# Reshaping a minibinder for the chloroplast ATP synthase epsilon chain

The target is the chloroplastic ATP synthase epsilon chain from Pavlovaceae: MILSVIIIAPDRTFWQTEAEEAILPTTTGQIGILTGHAPLLASLDIGVLRVKSNGKWFPLVVIEGFAEVSDNKLTVVVNAAEQGSSINFDEAKSDLEKIPQISDESKSPKEKLSAIKLVKKIRARALAAELSLAIK

The starting binder has 70 residues: SEEELEELEKRLEVVFRVARRVLKHLGKRLKESDDEEEIKRINRQIELLFRVAEKHQKFFARVVREVLAQ

Predicted complex (target, then binder):
């Protein structure tokens, strides 16, 4: 009952561990990966990726990427990653208060897309920080 | 350091190996699909794949330049 997980960001191998389960924030929804999972190739959205190891969930914020599952090995490649445990919850919660201003600034289609991604990141960081506190 | 470059090269090899498999999969689905919405989704996934792979390559290139400047 072993899933081998590796998470790769440009600046480092973010995490390499044996896990019981992972939950991926795919572009089409959340997908749970257990040992024995069929081969999978997925695109990842900005969101919270969760890895269960030794009975504990470890949340990570990921900024777009892709994932491969094959032979009980999950390889995750992302633009950026941040451990939930490294995020200051009070700061992340305070950033949530900025969302109405970001969402209300209607500009070009490009600026709206950038705002959507920023809002997703702010929400993911707050959720990951909250989940990290609950685990402790 | 040169040890950092070797570790980055190994990571980049993994990234491109997985990216090639994802691209092959997406290409097969694109060729087999006649659903316009699925085709649009696949094209967006291909664009994302290239953006992610490019960011990894650009980071590697930056480290190479920094090492050579020392």
């Amino acid at each position: 009952m072993i899933l081998s997980v590796i998470i790769i960001a440009p600046d480092r191998t973010f995490w390499q561990t044996e896990a019981e389960e992972a939950i991926l924030p795919t572009t089409t929804g959340q997908i749970g990966i257990l040992t024995g999972h069929a081969p999978l190739l997925a695109s990842l959205d900005i969101g919270v990726l969760r890895v269960k190891s030794n009975g504990k969930w470890f949340p990570l914020v990921v900024i777009e990427g892709f994932a491969e599952v094959s032979d009980n090995k999950l390889t995750v490649v992302v633009n950026a990653a941040e451990q939930g445990s490294s995020i200051n919850f009070d700061e992340a919660k305070s950033d949530l208060e900025k969302i109405p201003q970001i969402s209300d600034e209607s500009k070009s289609p490009k600026e709206k897309l950038s705002a959507i991604k920023l809002v997703k990141k702010i929400r993911a960081r707050a959720l990951a920080a909250e989940l990290s506190l609950a685990i402790k | 350091s040169e040890e950092e470059l070797e570790e980055l090269e190994k990571r980049l090899e993994v990234v491109f190996r997985v990216a090639r498999r994802v691209l092959k999969h997406l290409g097969k689905r694109l060729k087999e699909s006649d659903d316009e919405e699925e085709i649009k989704r696949i094209n967006r996934q291909i664009e994302l794949l290239f953006r992610v792979a490019e960011k990894h390559q650009k980071f590697f290139a930056r480290v190479v330049r920094e090492v050579l400047a020392q």

The site lies mostly on the target's strands. It includes hydrophobic I8, L41, F66 and V77, polar S43 and N79, acidic E64 and E68, and a loop carrying P10 and D11. The binder lays two helices across it.

All structures and binding outcomes here are computer predictions, with nothing measured. Each design adds substitutions to the best binder so far, the parent sequence, and is compared with it.

## 1. What does V18Y + R21Y + F59K do?

With V18Y + R21Y + F59K, predicted affinity falls sharply, and the model finds no reliable placement for the binder. In the parent sequence, V18 rests on the target's F66 and T75, R21 forms a salt bridge with its E68, and F59 covers its P10 and D11. Crowding, the lost charge pair or the lost ring could each contribute.

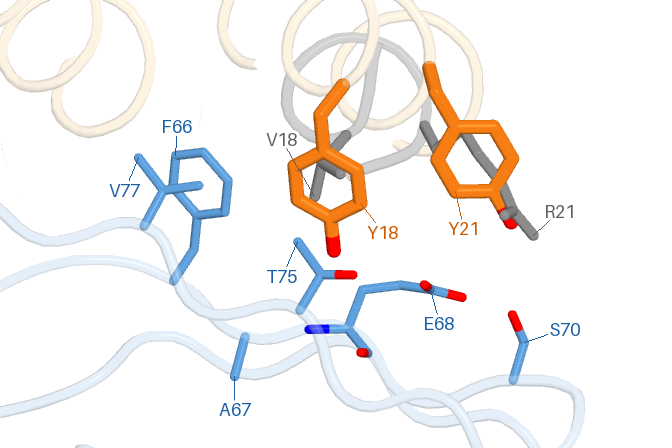
V18Y and R21Y near the target's F66, E68 and T75, with old side chains gray, new ones orange and target residues blue. Here and below, any dashes link polar atoms that lie close in one sampled model; the text follows the consensus of the predictions, so the two can differ.

## 2. How does V14D + R51K + F59H fare?

Predicted binding is weaker for V14D + R51K + F59H. Aspartate only grazes the target's I8, where valine made a hydrophobic contact, and the shorter lysine loses R51's salt bridge to the target's E64. H59 stays against the loop and adds a hydrogen bond to P10's backbone, apparently too little to compensate.

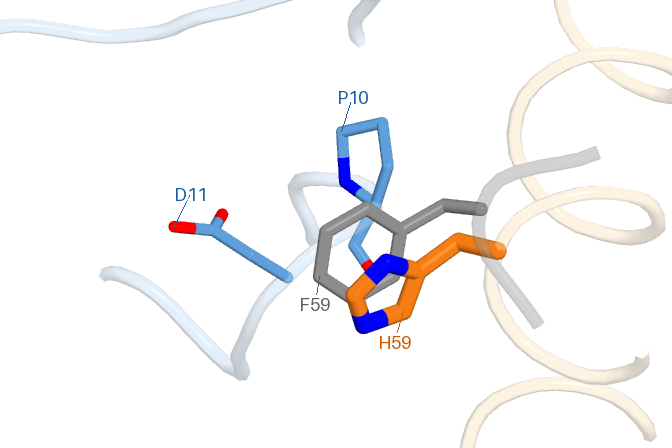
F59H beside the target's P10 and D11.

## 3. What comes of L8S + A19E + L49E?

L8S + A19E + L49E leaves predicted affinity about level, so the parent sequence stays. The binder's L8 was hardly in contact to begin with. E19 largely loses alanine's contact with the target's F66, while E49 still lies against that ring, probably through its methylene groups. These positions seem fairly forgiving.

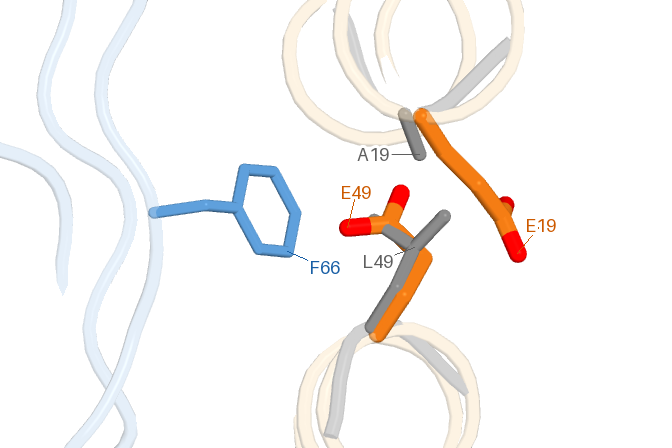
L49E and A19E around the target's F66.

## 4. What happens with R11F + A19L + R21M?

R11F + A19L + R21M is far less likely to bind, by the model, and has no dependable pose. The binder's R11 lay along the target's I8, R12 and T13 and hydrogen-bonded to D11's backbone, which a phenyl ring cannot do. Methionine also forfeits the salt bridge to the target's E68, and leucine adds bulk beside its F66.

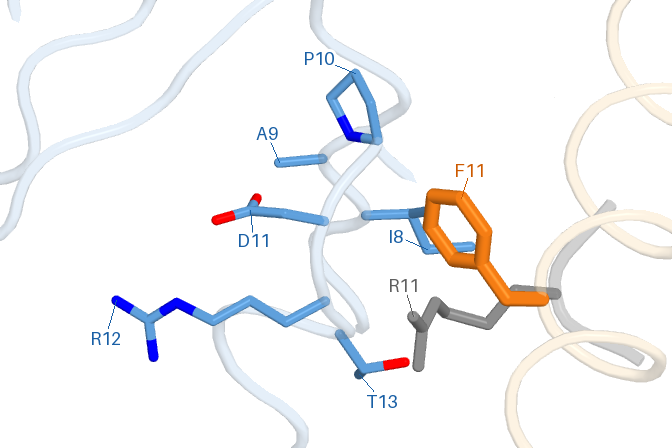
R11F laid onto the parent's pose, near the target's I8, D11, R12 and T13.

## 5. Where does V15M + V52T lead?

Predicted binding is essentially unchanged by V15M + V52T, which is not kept. Methionine touches the target's V77, as valine did. Threonine gives up valine's contacts with the target's G65, F66 and V77 but hydrogen-bonds to its N79, plausibly an even trade.

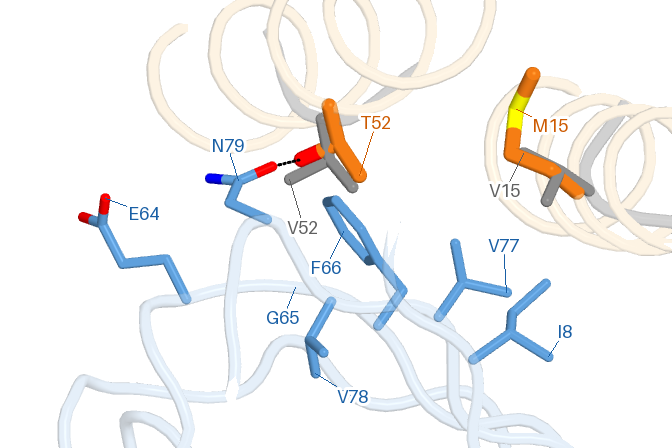
V52T and V15M near the target's F66, V77 and N79.

## 6. What about R21Y + V22I + L48F?

R21Y + V22I + L48F is predicted to diminish binding. All three new side chains touch more of the target: Y21 adds L41, I22 adds F66, and F48 adds S43 and G65. Tyrosine cannot keep the salt bridge to the target's E68, however, and that may outweigh the extra contact.

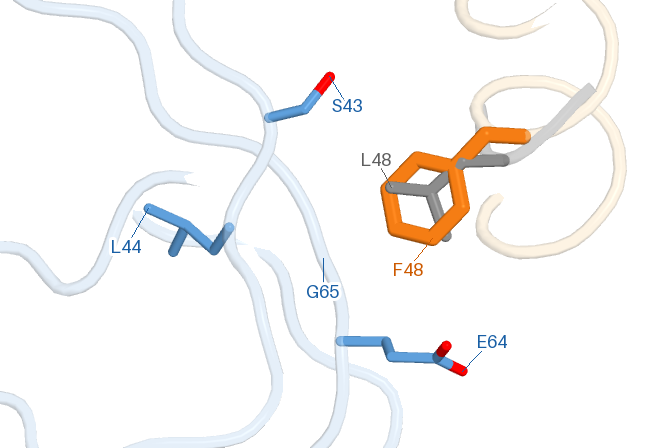
L48F beside the target's S43, E64 and G65.

## 7. How does the model treat L48Y + L49M + H56N?

L48Y + L49M + H56N brings a large predicted loss, with no trustworthy pose. The binder's H56 nestled among the target's I8, A9, P10 and V77 while hydrogen-bonding to V78's backbone. Asparagine is polar but may be too short for both jobs. The changes beside the target's E64 and F66 could also matter.

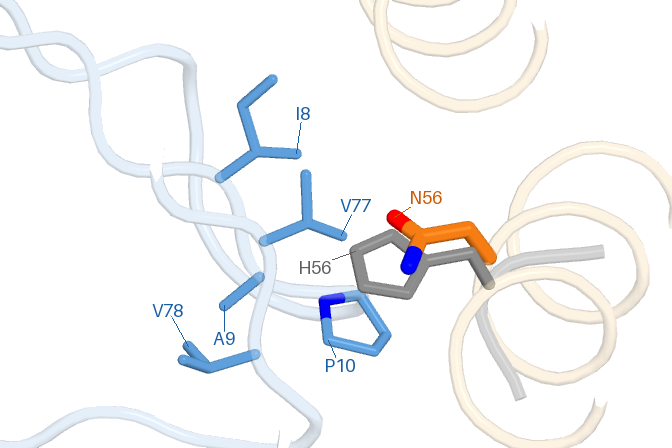
H56N among the target's I8, P10, V77 and V78.

## 8. What does V15M + V22I change?

Predicted affinity falls with V15M + V22I. M15 keeps its contact with the target's V77, and I22 again reaches F66 as well as L41, so the contacts offer no clear cause. Since V15M was tolerated in design 5, suspicion leans toward isoleucine at 22.

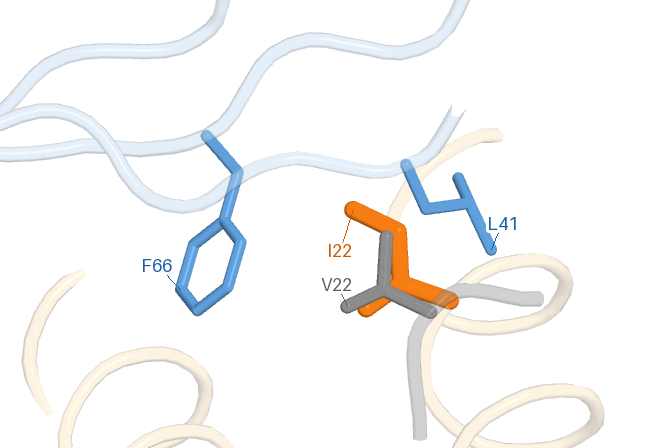
V22I beside the target's L41 and F66.

## 9. How does Q45V + L49M + H56M turn out?

For Q45V + L49M + H56M, predicted binding is much weaker and the binder's placement is uncertain. Valine puts a nonpolar group by the target's S43, and methionine cannot donate histidine's hydrogen bond to the target's V78. This design shares both L49M and the loss of H56 with design 7, so their effects stay entangled.

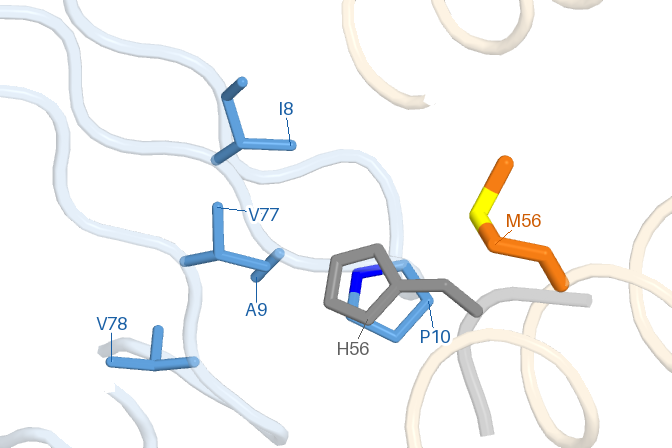
H56M near the target's I8, P10, V77 and V78.

## 10. What follows from R11F + L48I + L49E?

R11F + L48I + L49E is predicted to diminish binding greatly, leaving no credible pose. L49E was tolerated in design 3, whereas R11F also appeared in design 4's steep drop. That points to arginine's lost contacts around the target's D11, although branching at 48, beside the target's E64, may contribute.

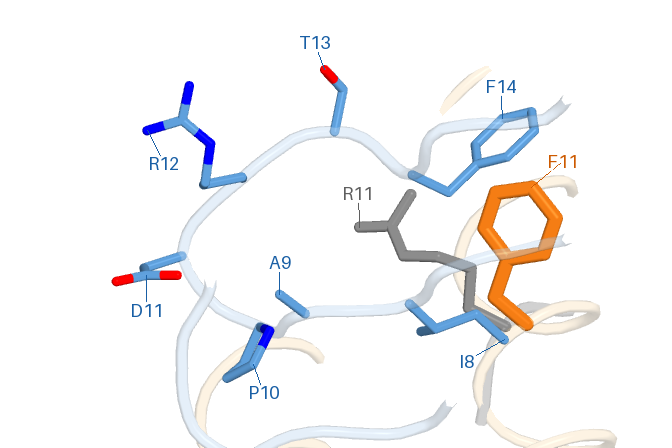
R11F by the target's I8, D11, R12 and T13.

## 11. What is the effect of V15L + R51H + F59K?

Predicted affinity drops steeply with V15L + R51H + F59K. Leucine only brushes the target's V77, and histidine loses the salt bridge to its E64. K59 still meets the target's P10 and D11, but a flexible chain probably covers proline less well than a ring does.

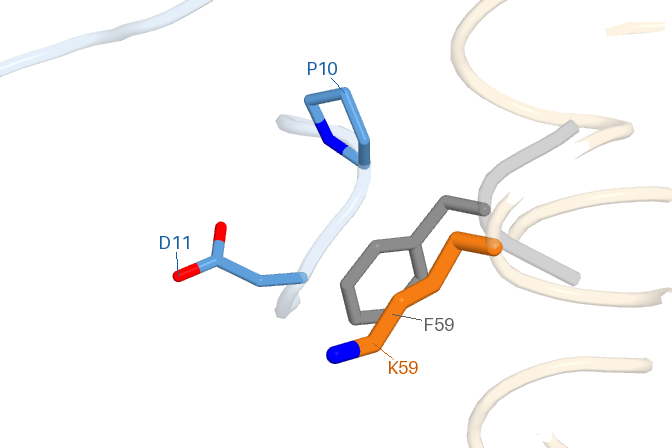
F59K against the target's P10 and D11.

## 12. How does V22E + V52A compare?

V22E + V52A gives a large predicted loss. Of valine's contacts with the target's G65, F66, V77 and N79, alanine retains only F66. E22 brings a charge against the target's hydrophobic L41 and F66. Both a gap and a poorly solvated acid could be costly.

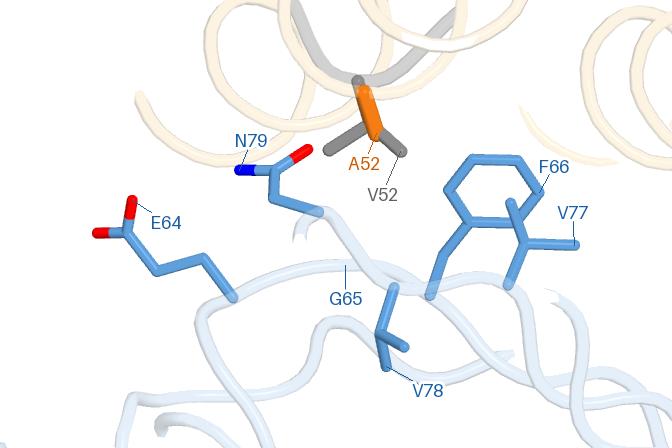
V52A facing the target's G65, F66, V77 and N79.

## 13. What does V14Y + H56F bring?

By the model, V14Y + H56F is much less likely to bind, and no pose is convincing. Tyrosine adds bulk where valine met the target's I8. Phenylalanine keeps a ring at 56 but cannot hydrogen-bond to the target's V78, suggesting that a ring alone may not suffice.

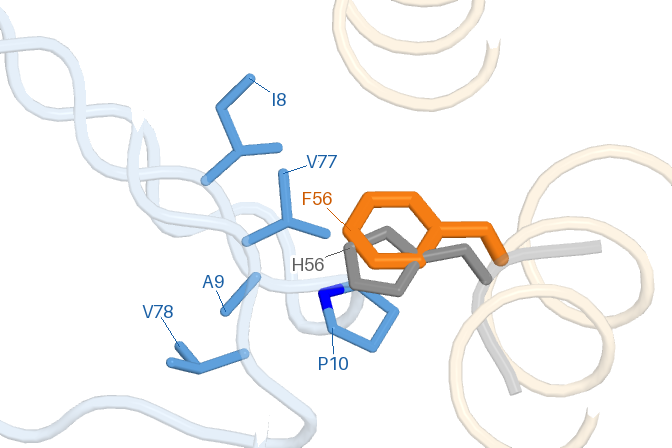
H56F among the target's I8, P10, V77 and V78.

## 14. What happens with Q45E + V67Y?

Predicted affinity rises sharply with Q45E + V67Y, and this becomes the parent sequence. Glutamine simply touched the target's S43, while glutamate also hydrogen-bonds to it, a natural pairing of carboxylate and hydroxyl. The binder's L48 and V52 gain contact with the target's G65 and E64, respectively. Position 67 makes no lasting contact before or after, though an indirect effect remains possible.

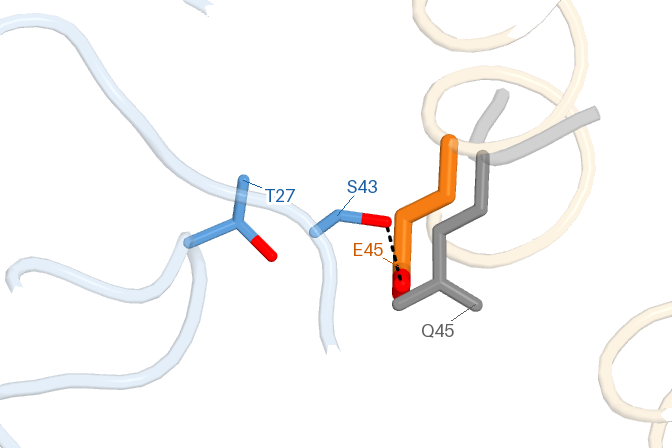
Q45E near the target's T27 and S43.

## 15. How does V18I + L30R + L49V fare?

V18I + L30R + L49V is predicted to boost binding, and all three substitutions are carried forward. Isoleucine keeps the target's F66 and T75 and extends to E68, V49 stays on F66, and R30 is clear of the target, as leucine was. The binder's R17 now forms a salt bridge with E68 and its E45 hydrogen-bonds to the target's T27, though its V14 loosens from I8. A subtly better seating may explain the gain.

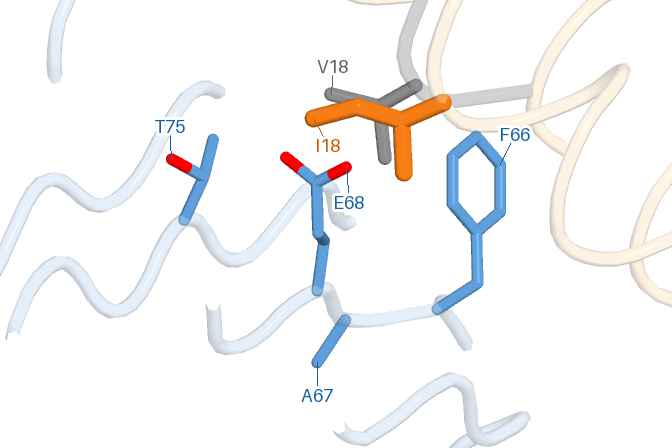
V18I beside the target's F66, E68 and T75.

## 16. What comes of H25A + L26K + D35S?

Predicted binding is far weaker for H25A + L26K + D35S. H25 rested on the target's L41, while L26 and D35 made no stable contact. Now A25 meets the target's P10 and K26 hydrogen-bonds to A9's backbone, implying that the binder has moved. Its R17 and E45 lose their bonds to the target's E68 and S43, so H25 may have helped hold it in place.

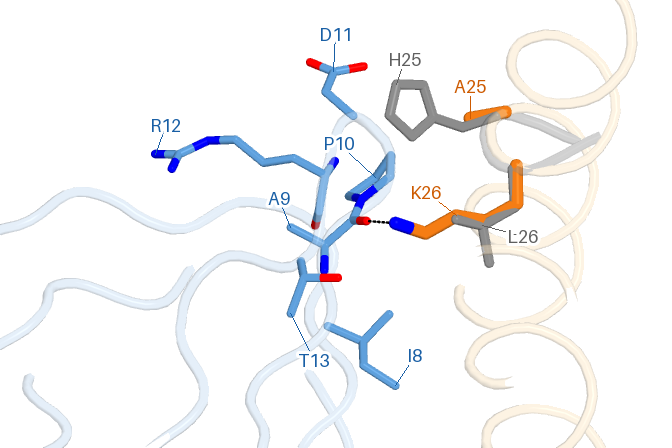
L26K and H25A near the target's A9 and P10, with the old binder laid onto the new pose.

## 17. Where does I18R + E45D lead?

I18R + E45D produces a large predicted loss. The pose shifts: R18 forms a salt bridge with the target's E64, and D45 leaves T27 and S43 for the target's I8 and T13. Arginine may suit isoleucine's snug spot poorly, and aspartate may be too short for glutamate's hydrogen bonds.

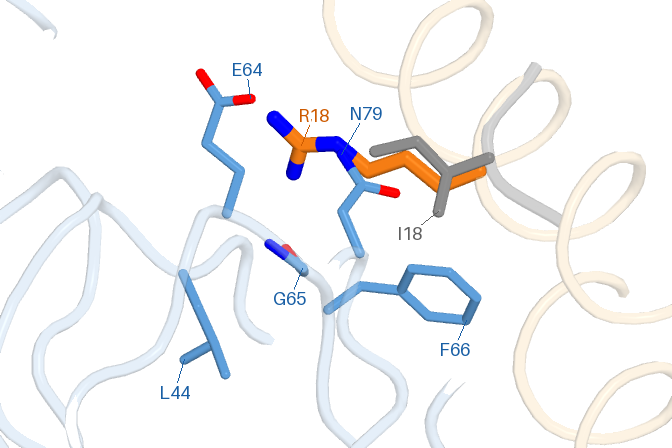
I18R near the target's E64, G65 and F66, with the old binder laid onto the new pose.

## 18. What does V14F + I18N + L48Q do?

With V14F + I18N + L48Q, predicted affinity falls a long way. The binder docks differently, with F14 moving from near the target's I8 to S43 and E64, N18 hydrogen-bonding to the target's N79, and Q48 leaving E64 and G65. Making two hydrophobic contact residues polar plausibly undermines the earlier fit.

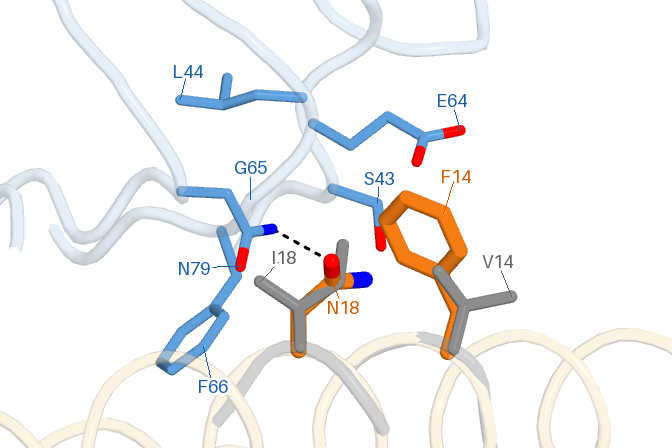
I18N and V14F near the target's S43, E64, F66 and N79, with the old binder laid onto the new pose.

## What does this target want?

The best overall is design 15, carrying V18I + L30R + Q45E + L49V + V67Y: SEEELEELEKRLEVVFRIARRVLKHLGKRRKESDDEEEIKRINREIELVFRVAEKHQKFFARVVREYLAQ

Its interface is modelled with confidence, and its predicted binding is far stronger than the starting binder's.

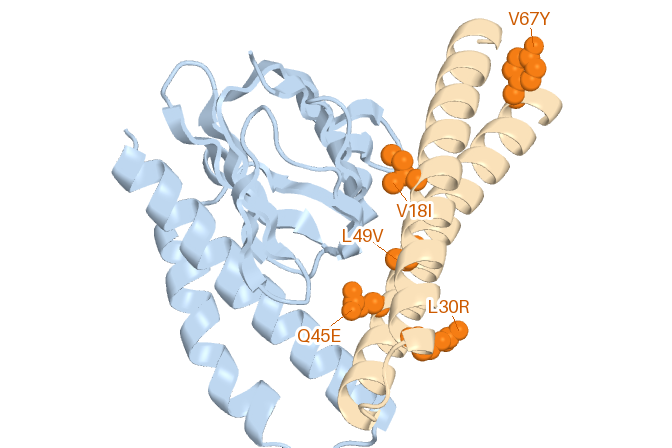
The final complex, with the target pale blue, the binder pale orange and side chains that differ from the start as orange spheres.

Because substitutions came in groups, the lesson at any one position is an inference. The predictions favor compact hydrophobic side chains over the target's F66 and V77: V15, I18, V22, V49 and V52 on the binder, with L48 alongside. Threonine seems acceptable at 52, and positions 19 and 49 appear to tolerate glutamate.

Around that core, they favor polar groups with the right reach. The binder's E45 meets the target's T27 and S43, R17 and R21 pair with E68, and R51 pairs with E64. The binder's H56 combines a close fit with a hydrogen bond to the target's V78, and every design replacing it loses a reliable pose. Keeping R11 by the target's R12, H25 on L41 and F59 over P10 is also favored.

The predictions argue against shrinking 52 to alanine, placing charged or polar residues at 18 or an acid at 22, shortening E45, and trading the interface arginines for bulky uncharged side chains.